Student: The target is phosphoglycolate phosphatase from Mesorhizobium sp.: MQLAASGILSATPGAVELLQWLSIPFCVASNTSRFELIHRMRAANLLGLVGSRFFSSDDIGVRKPDPSVLLLAAEIMGVSARECLVIEDSVIGLSAARNANMRYCAFGGARHHTSRLRNDLRTFEPEALLLNLAELKGLLCPM

The starting design is a 63-residue minibinder: MSRAALRRLVRRRAVSLLRQRGADMSEPAEVDIPDARGGVRRYRYDPATGRARLVDDADDDDD

Modelled complex:
């Protein structure tokens, strides 16, 4: 099992605590440039936790909803698509996860998420619609 | 996606990483990419083709 999160992680309260809690491999995969992704993760105190396990669509020249950045991440991390759970806050990102044949949850708890946007996320039938990141703990450790 | 297509994505990432760190793209250069087994795989950039290939893999030229 691997967790692959969108770039929203760097703007979301509780991200540091979640990553410190996780006992499974995780990475970040984003349409933002590699420079911007590093900048955002550093500002959010995530860069040390993520290390080198981040992937920018700019590295490969195609962007979500193309699944390639997620498939690249799985290849580098040594897992199959079926072993990935994607956390995405956008229709474009959920489309990429579905196109990669990966499992996915939606995150709809950011300030920009309106009821309409959350309803759009629901149409992808994600395994969960999260309003805060701590909810993932219940999904990943149901015992 | 085929194994060949995935290898091409990794090679594109190798080129992008070299460019981003300021390598002289008119000269050969190398970058290490982590692999799943905890090691690294080394890629060599060839300025004549503009592509990278895995070091010690003779069939990596099919891009």
């Amino acid at each position: 099992m691997q967790l692959a999160a969108s770039g929203i992680l760097s703007a979301t309260p509780g991200a540091v605590e979640l990553l410190q809690w996780l006992s499974i491999p995780f990475c970040v995969a984003s349409n933002t440039s590699r420079f911007e992704l590093i900048h955002r993760m550093r500002a959010a105190n995530l860069l040390g936790l993520v290390g080198s396990r981040f992937f920018s669509s700019d590295d490969i020249g195609v962007r979500k909803p193309d699944p390639s950045v997620l498939l690249l991440a799985a290849e580098i991390m040594g897992v199959s698509a079926r072993e990935c759970l994607v956390i995405e806050d956008s229709v474009i990102g959920l489309s990429a996860a579905r196109n990669a044949n990966m499992r996915y949850c939606a995150f709809g708890g950011a300030r920009h998420h309106t009821s309409r946007l959350r309803n759009d996320l629901r149409t992808f039938e994600p395994e969960a619609l999260l309003l805060n990141l701590a909810e993932l703990k219940g999904l990943l450790c149901p015992m | 996606m085929s194994r060949a297509a995935l290898r091409r994505l990794v090679r594109r990432r190798a080129v992008s990483l070299l460019r981003q760190r300021g390598a002289d793209m008119s000269e050969p250069a190398e970058v290490d990419i982590p692999d799943a087994r905890g090691g690294v795989r080394r890629y060599r950039y060839d300025p004549a083709t503009g592509r990278a290939r895995l070091v010690d893999d003779a069939d990596d030229d099919d891009d």

Where do they meet?

Tutor: The binder's first helix lays Leu6, Leu9 and Val10 across a hydrophobic patch that includes target Ile60, Leu71, Leu72 and Ile76. Target Arg34, Asp59 and Glu75 add charges nearby, and a binder strand and loop reach target Ile76 and Gly78. All structures and effects of replacements here come from computation, not measurement.

Student: True or false: Arg13→Tyr weakens binding.

Tutor: False, predicted binding becomes far stronger. On the binder's helix, Arg13 hydrogen-bonds to the backbone of target Phe54 but sits near the positive target Arg34. Tyrosine gives up that bond, keeps contact with target Phe55 and Leu72, and adds Asp59 and Ile76. Less repulsion and fuller packing probably explain the gain. This becomes the current lead.

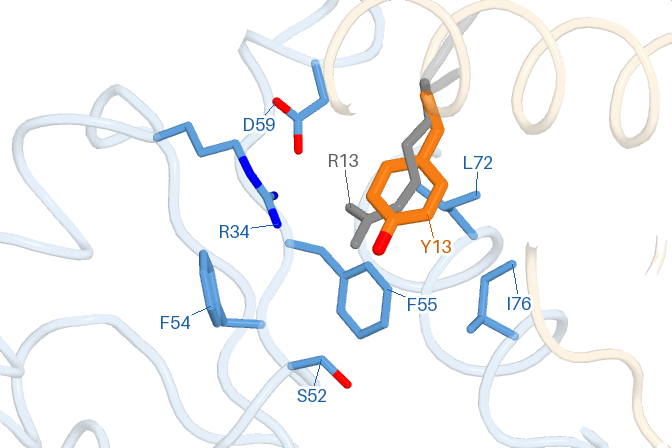
Arg13→Tyr near target Arg34, Phe55, Asp59, Leu72 and Ile76, with the old side chain gray, the new one orange and target residues blue. The close-ups each come from a single predicted structure, whose polar contacts are dashed; the text goes by what most predictions agree on, which may be fewer bonds.

Student: Would Leu9→Val + Tyr13→Leu raise or lower binding relative to the current lead?

Tutor: Lower it sharply, the prediction says. Val9 still touches target Ile60 and trades Ser68 for Leu72, but Leu13 retains only target Asp59. The smaller side chains may fill the patch poorly.

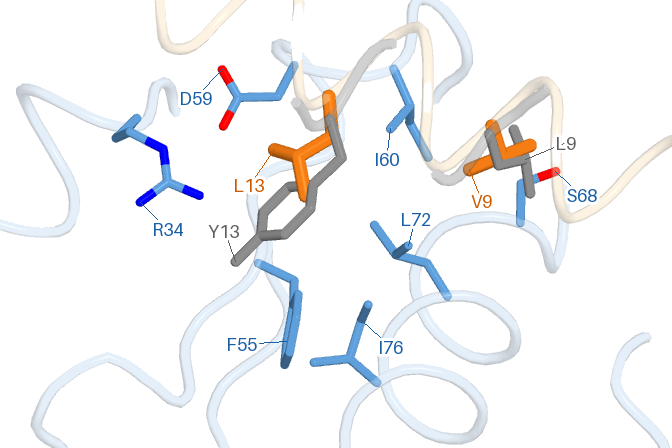
Leu9→Val + Tyr13→Leu near target Phe55, Asp59, Ile60 and Leu72.

Student: Up, down or flat: how does Leu9→Tyr + Tyr13→Gln affect binding?

Tutor: Far down, as modelled. The variant cannot be placed reliably, so its contacts are unknown. Exchanging the ring at 13 for a polar amide could cost hydrophobic packing, though either replacement may contribute.

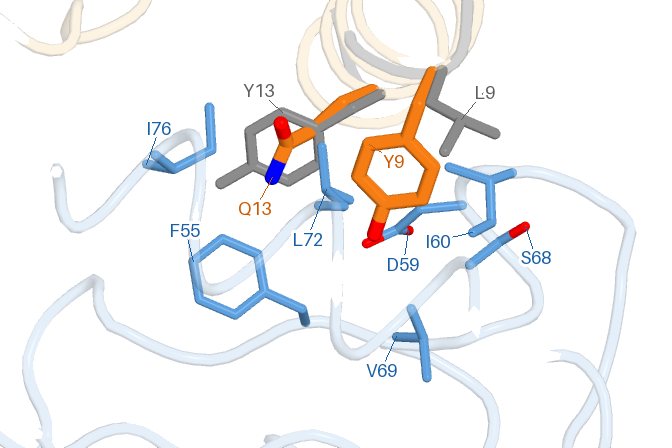
Leu9→Tyr + Tyr13→Gln laid onto the earlier design's pose, near target Phe55, Ile60, Ser68 and Leu72.

Student: In which direction does Leu9→Arg + Arg12→Gln move binding?

Tutor: Downward in the prediction. Arg9 touches target Ile60 and Val62, leaving Ser68. Gln12 still rests against target Ile60 but lacks arginine's hydrogen bond to its backbone. Both the missing bond and a charge on a hydrophobic surface are plausible costs.

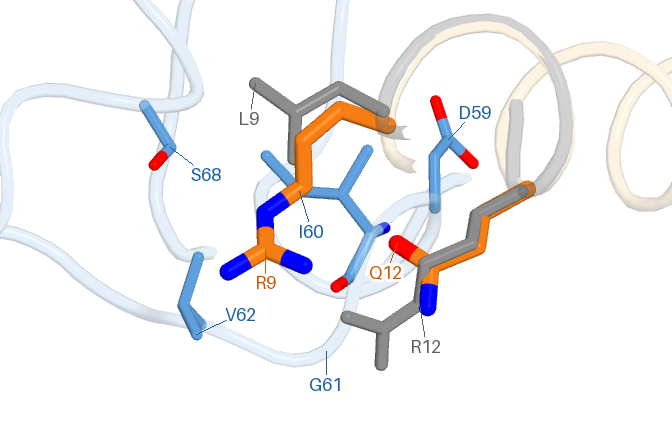
Leu9→Arg + Arg12→Gln near target Ile60, Val62 and Ser68.

Student: Is Leu9→His + Ser16→His likely to be harmful?

Tutor: Yes, it is predicted to be very harmful, and no dependable arrangement emerges. In the current lead, binder Leu9 meets target Ile60 and Ser68, while the small Ser16 hydrogen-bonds to target Asp59. Histidine may be too polar for the first site or too bulky for the second.

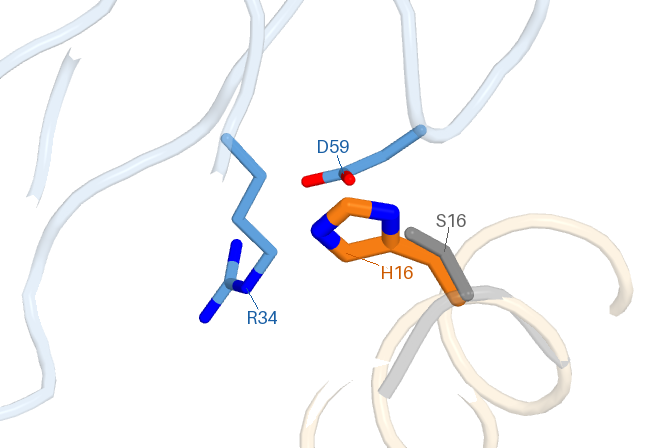
Ser16→His laid onto the earlier design's pose, near target Arg34 and Asp59.

Student: Does Met25→Phe lose or gain affinity?

Tutor: Neither, computed affinity stays about the same. This binder loop position has no consistent contact with the target in either form, and the replacement is not kept.

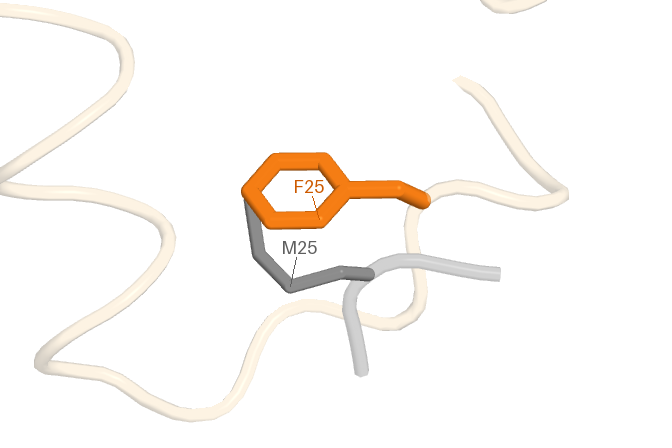
Met25→Phe, with no target residue close enough to draw.

Student: True or false: Pro34→Ser + Gly39→Glu weakens binding.

Tutor: False, modelled binding strengthens. Both are binder strand positions: 34 only grazes target Ile76 before and after, and 39 makes no lasting contact. Nearby, however, binder Asp35 now meets target Met77, and binder Ala36 meets target Pro25. The effect may be indirect, with the strand and loop settling differently. Both replacements join the current lead.

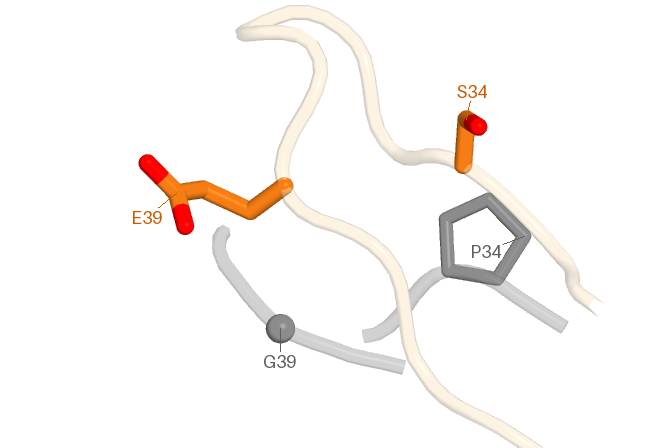
Pro34→Ser + Gly39→Glu, with no target residue close enough to draw.

Student: Would Leu9→Ser + Ser34→Glu raise or lower binding?

Tutor: It is expected to lower it. Ser9 keeps target Ile60 but loses Ser68 and Leu72, and Glu34 has no stable partner. Despite some new contacts elsewhere, binder Val10 parts from target Ile76, and binder Tyr13 from target Asp59. Serine is probably too small and polar to stand in for leucine.

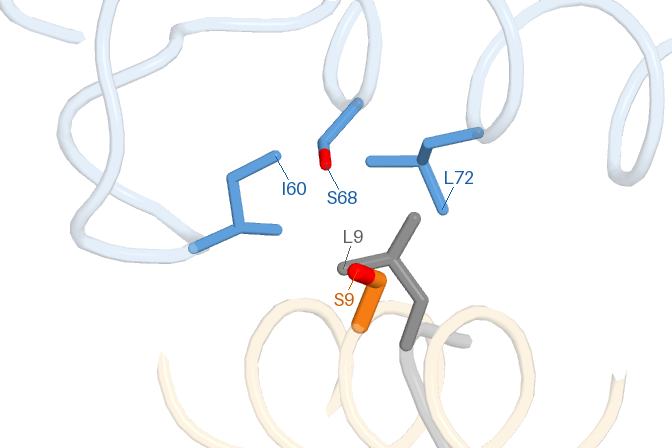
Leu9→Ser near target Ile60, Ser68 and Leu72.

Student: Up, down or flat for Val10→Ile + Gln20→Arg?

Tutor: Down, by a large predicted margin. Binder Val10 sits against target Leu72 and Ile76, whereas isoleucine meets Glu75 instead. Farther along the helix, Arg20 trades glutamine's hydrogen bonds to target Arg34 and Asp59 for a salt bridge to Asp59. Contacts with target Met77 and Pro25 also vanish, so the bridge apparently cannot offset the disturbed packing.

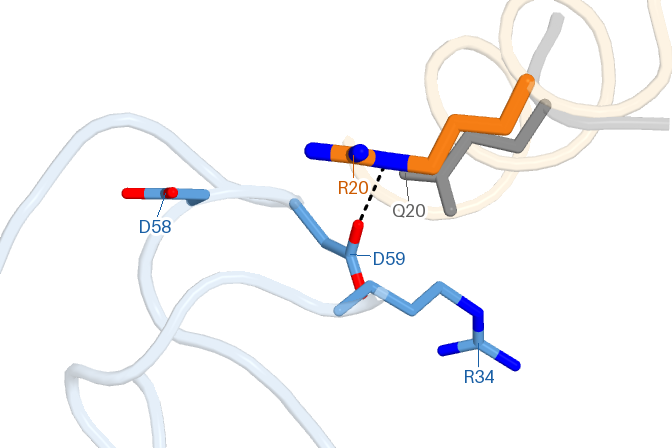
Gln20→Arg near target Arg34, Asp58 and Asp59.

Student: Which way does binding move with Leu6→Trp + Leu17→Arg?

Tutor: Steeply downward in the prediction, with no trustworthy placement. Binder Leu6 normally touches target Leu71, and binder Leu17 touches target Arg34. Tryptophan might crowd the former site, and arginine might be repelled at the latter.

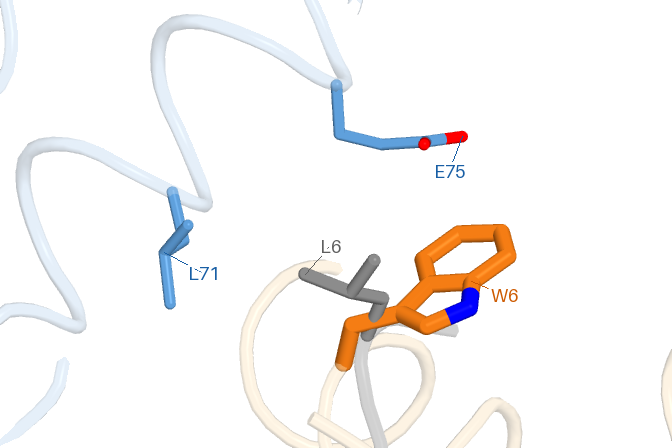
Leu6→Trp near target Leu71 and Glu75.

Student: Is Leu17→Val + Leu54→Asn likely to be harmful?

Tutor: No, it is predicted to help. The shorter Val17 only brushes target Arg34, and binder strand position 54 has no regular target contact either way. Binder Gln20 loses its hydrogen bond to target Asp59 but gains packing against Ile38, while binder Ala36 forms a backbone hydrogen bond with target Met77. These adjustments may explain the gain, though neither replacement can be credited alone. Both enter the current lead.

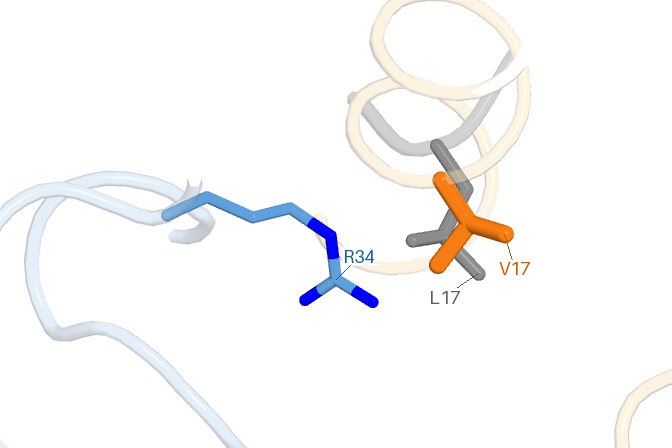
Leu17→Val near target Arg34.

Student: Does Gln20→Asn + Asp35→Asn lose or gain affinity?

Tutor: It loses predicted affinity. Asn20, one carbon shorter, keeps target Arg34 but no longer reaches Phe35 or Ile38. Asn35 still touches target Met77, yet binder Ala36 loses its packing and backbone bond there. Either loss could matter.

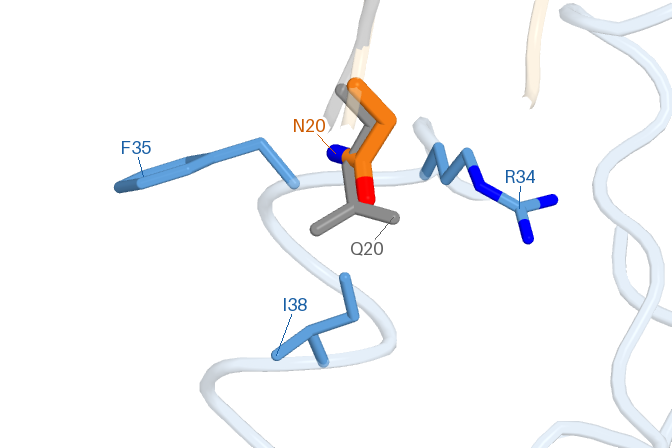
Gln20→Asn near target Arg34, Phe35 and Ile38.

Student: True or false: Leu6→Lys weakens binding.

Tutor: True, as computed. Lysine stays against target Glu75 without forming a salt bridge and loses Leu71. The backbone bond from binder Ala36 to target Met77 also goes. Hydrophobic contact seems more useful here than a complementary charge.

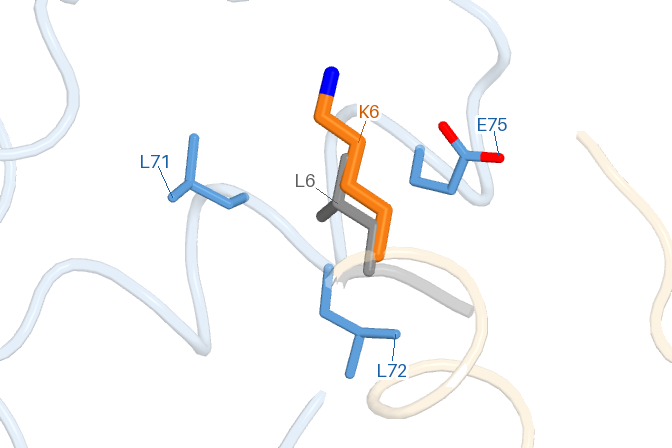
Leu6→Lys near target Leu71, Leu72 and Glu75.

Student: Would Leu9→Tyr + Ser34→Phe raise or lower binding?

Tutor: Lower it, according to the prediction. Tyr9 meets target Ile60 and Ser68 as leucine does, and Phe34 only skims target Ile76. Binder Leu6 loses target Leu71, perhaps because added bulk shifts the helix, but the contacts explain little more.

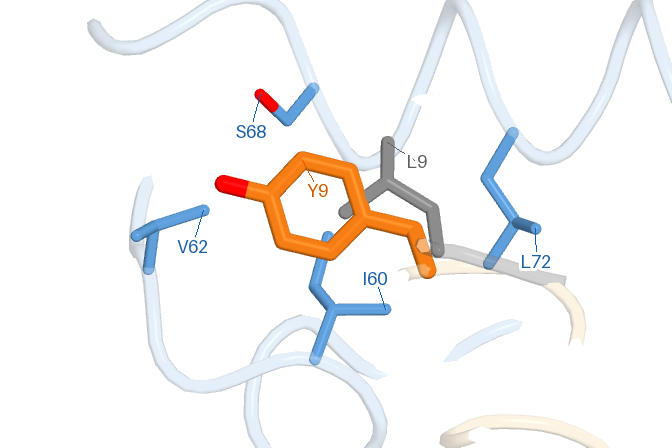
Leu9→Tyr near target Ile60, Val62, Ser68 and Leu72.

Student: Up, down or flat for Arg12→His + Tyr13→Leu?

Tutor: Far down, as modelled. His12 lacks the hydrogen bond to the backbone of target Ile60. Leu13 keeps tyrosine's partners this time, but binder Val10, Ile33 and Asp35 lose target Leu72, Ile76 and Met77, respectively. Both variants with Leu13 fare much worse, which suggests that the ring matters, although neither isolates it.

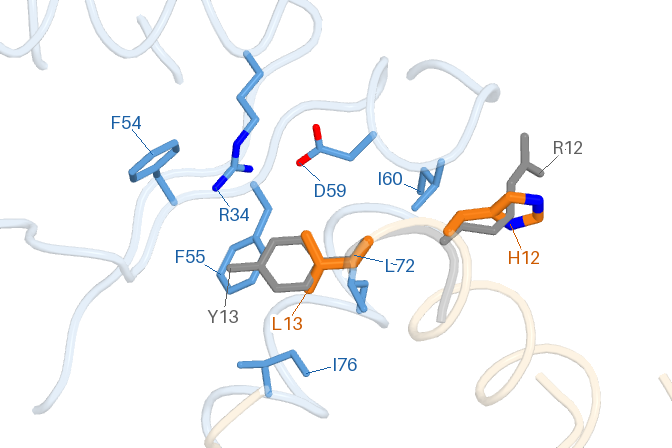
Arg12→His + Tyr13→Leu near target Phe55, Asp59, Ile60, Leu72 and Ile76.

Student: In which direction does Gln20→Glu + Asp35→Asn move binding?

Tutor: Downward, by prediction. Glu20 gains a salt bridge with target Arg34 and keeps Ile38, but loses Phe35. Asn35 stays on target Met77, while binder Ala36 again loses its backbone bond there. Both variants with Asn35 share that loss, so glutamate may not be to blame.

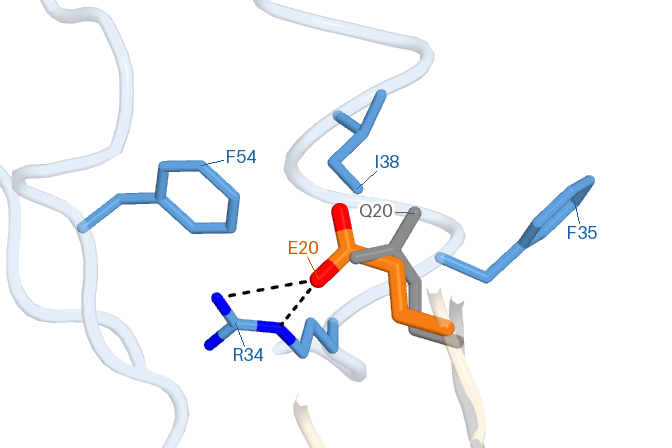
Gln20→Glu near target Arg34, Phe35 and Ile38.

Student: Is Asp35→Thr likely to be harmful?

Tutor: Yes, computed binding weakens. Threonine leaves target Met77 and only grazes Glu75 and Ile76. Binder Ala36 gains a backbone bond to target Ile76 but loses Pro25, and binder Ile33 loses target Ile76. The branched side chain may seat this strand and loop less favorably.

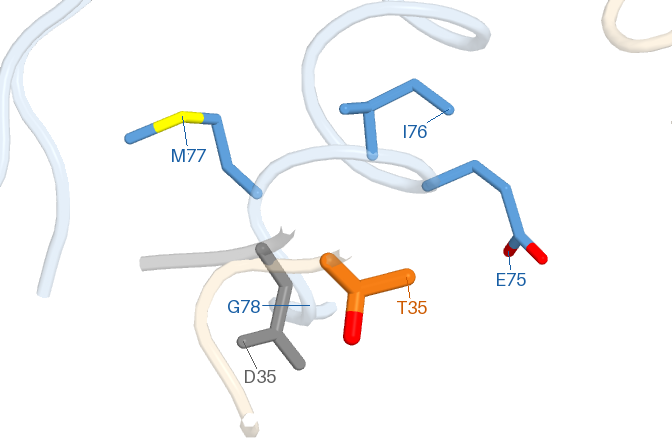
Asp35→Thr near target Glu75, Ile76, Met77 and Gly78.

Student: Does Ala36→Ser lose or gain affinity?

Tutor: Neither, expected affinity barely shifts. Serine preserves this loop's contacts with target Pro25 and Met77 and adds a hydrogen bond to the Met77 backbone. That bond may merely repay the cost of taking a hydroxyl out of water. The current lead keeps alanine.

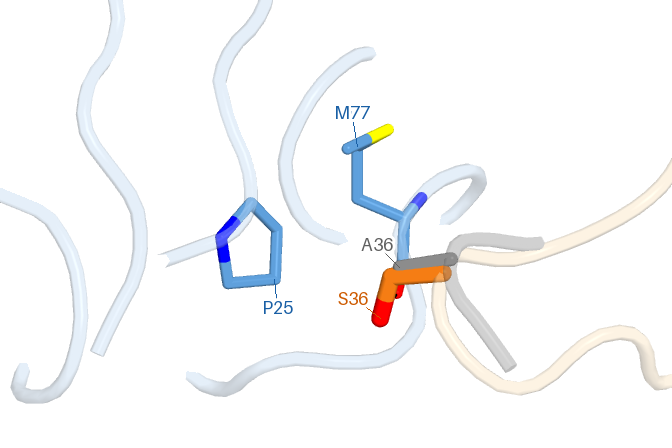
Ala36→Ser near target Pro25 and Met77.

Student: Which design is best overall?

Tutor: The one carrying Arg13→Tyr + Leu17→Val + Pro34→Ser + Gly39→Glu + Leu54→Asn. Its interface is modelled with confidence, and it is predicted to bind far better than the starting design. Its sequence is: MSRAALRRLVRRYAVSVLRQRGADMSEPAEVDISDARGEVRRYRYDPATGRARNVDDADDDDD

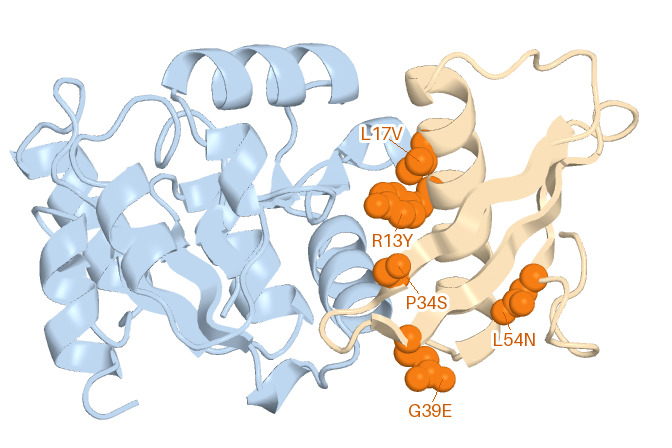
The whole final complex, with the target pale blue, the binder pale orange and side chains that differ from the start as orange spheres.

Student: What does this target want from a binder?

Tutor: The predictions favor a helix that covers the hydrophobic patch. The clearest preference is for tyrosine over arginine at binder position 13, against target Phe55, Asp59, Leu72 and Ile76. Around it, they favor aliphatic Leu6 on target Leu71, Leu9 on target Ile60, and Val10 on target Leu72 and Ile76.

Among polar binder residues, they favor Arg12 bonding to the backbone of target Ile60, a small Ser16 bonding to target Asp59, and Gln20 reaching target Phe35 and Ile38. Beyond the helix, they favor binder Asp35 and a small residue at 36 against target Met77, with the backbone hydrogen bond intact.

On the binder, they disfavor lysine at 6 and threonine at 35. Paired replacements also argue, less directly, against removing the ring at 13 or putting smaller, polar or aromatic residues at 9. An added salt bridge or hydrogen bond brings no assured gain in predicted binding, especially when packing is lost along with it.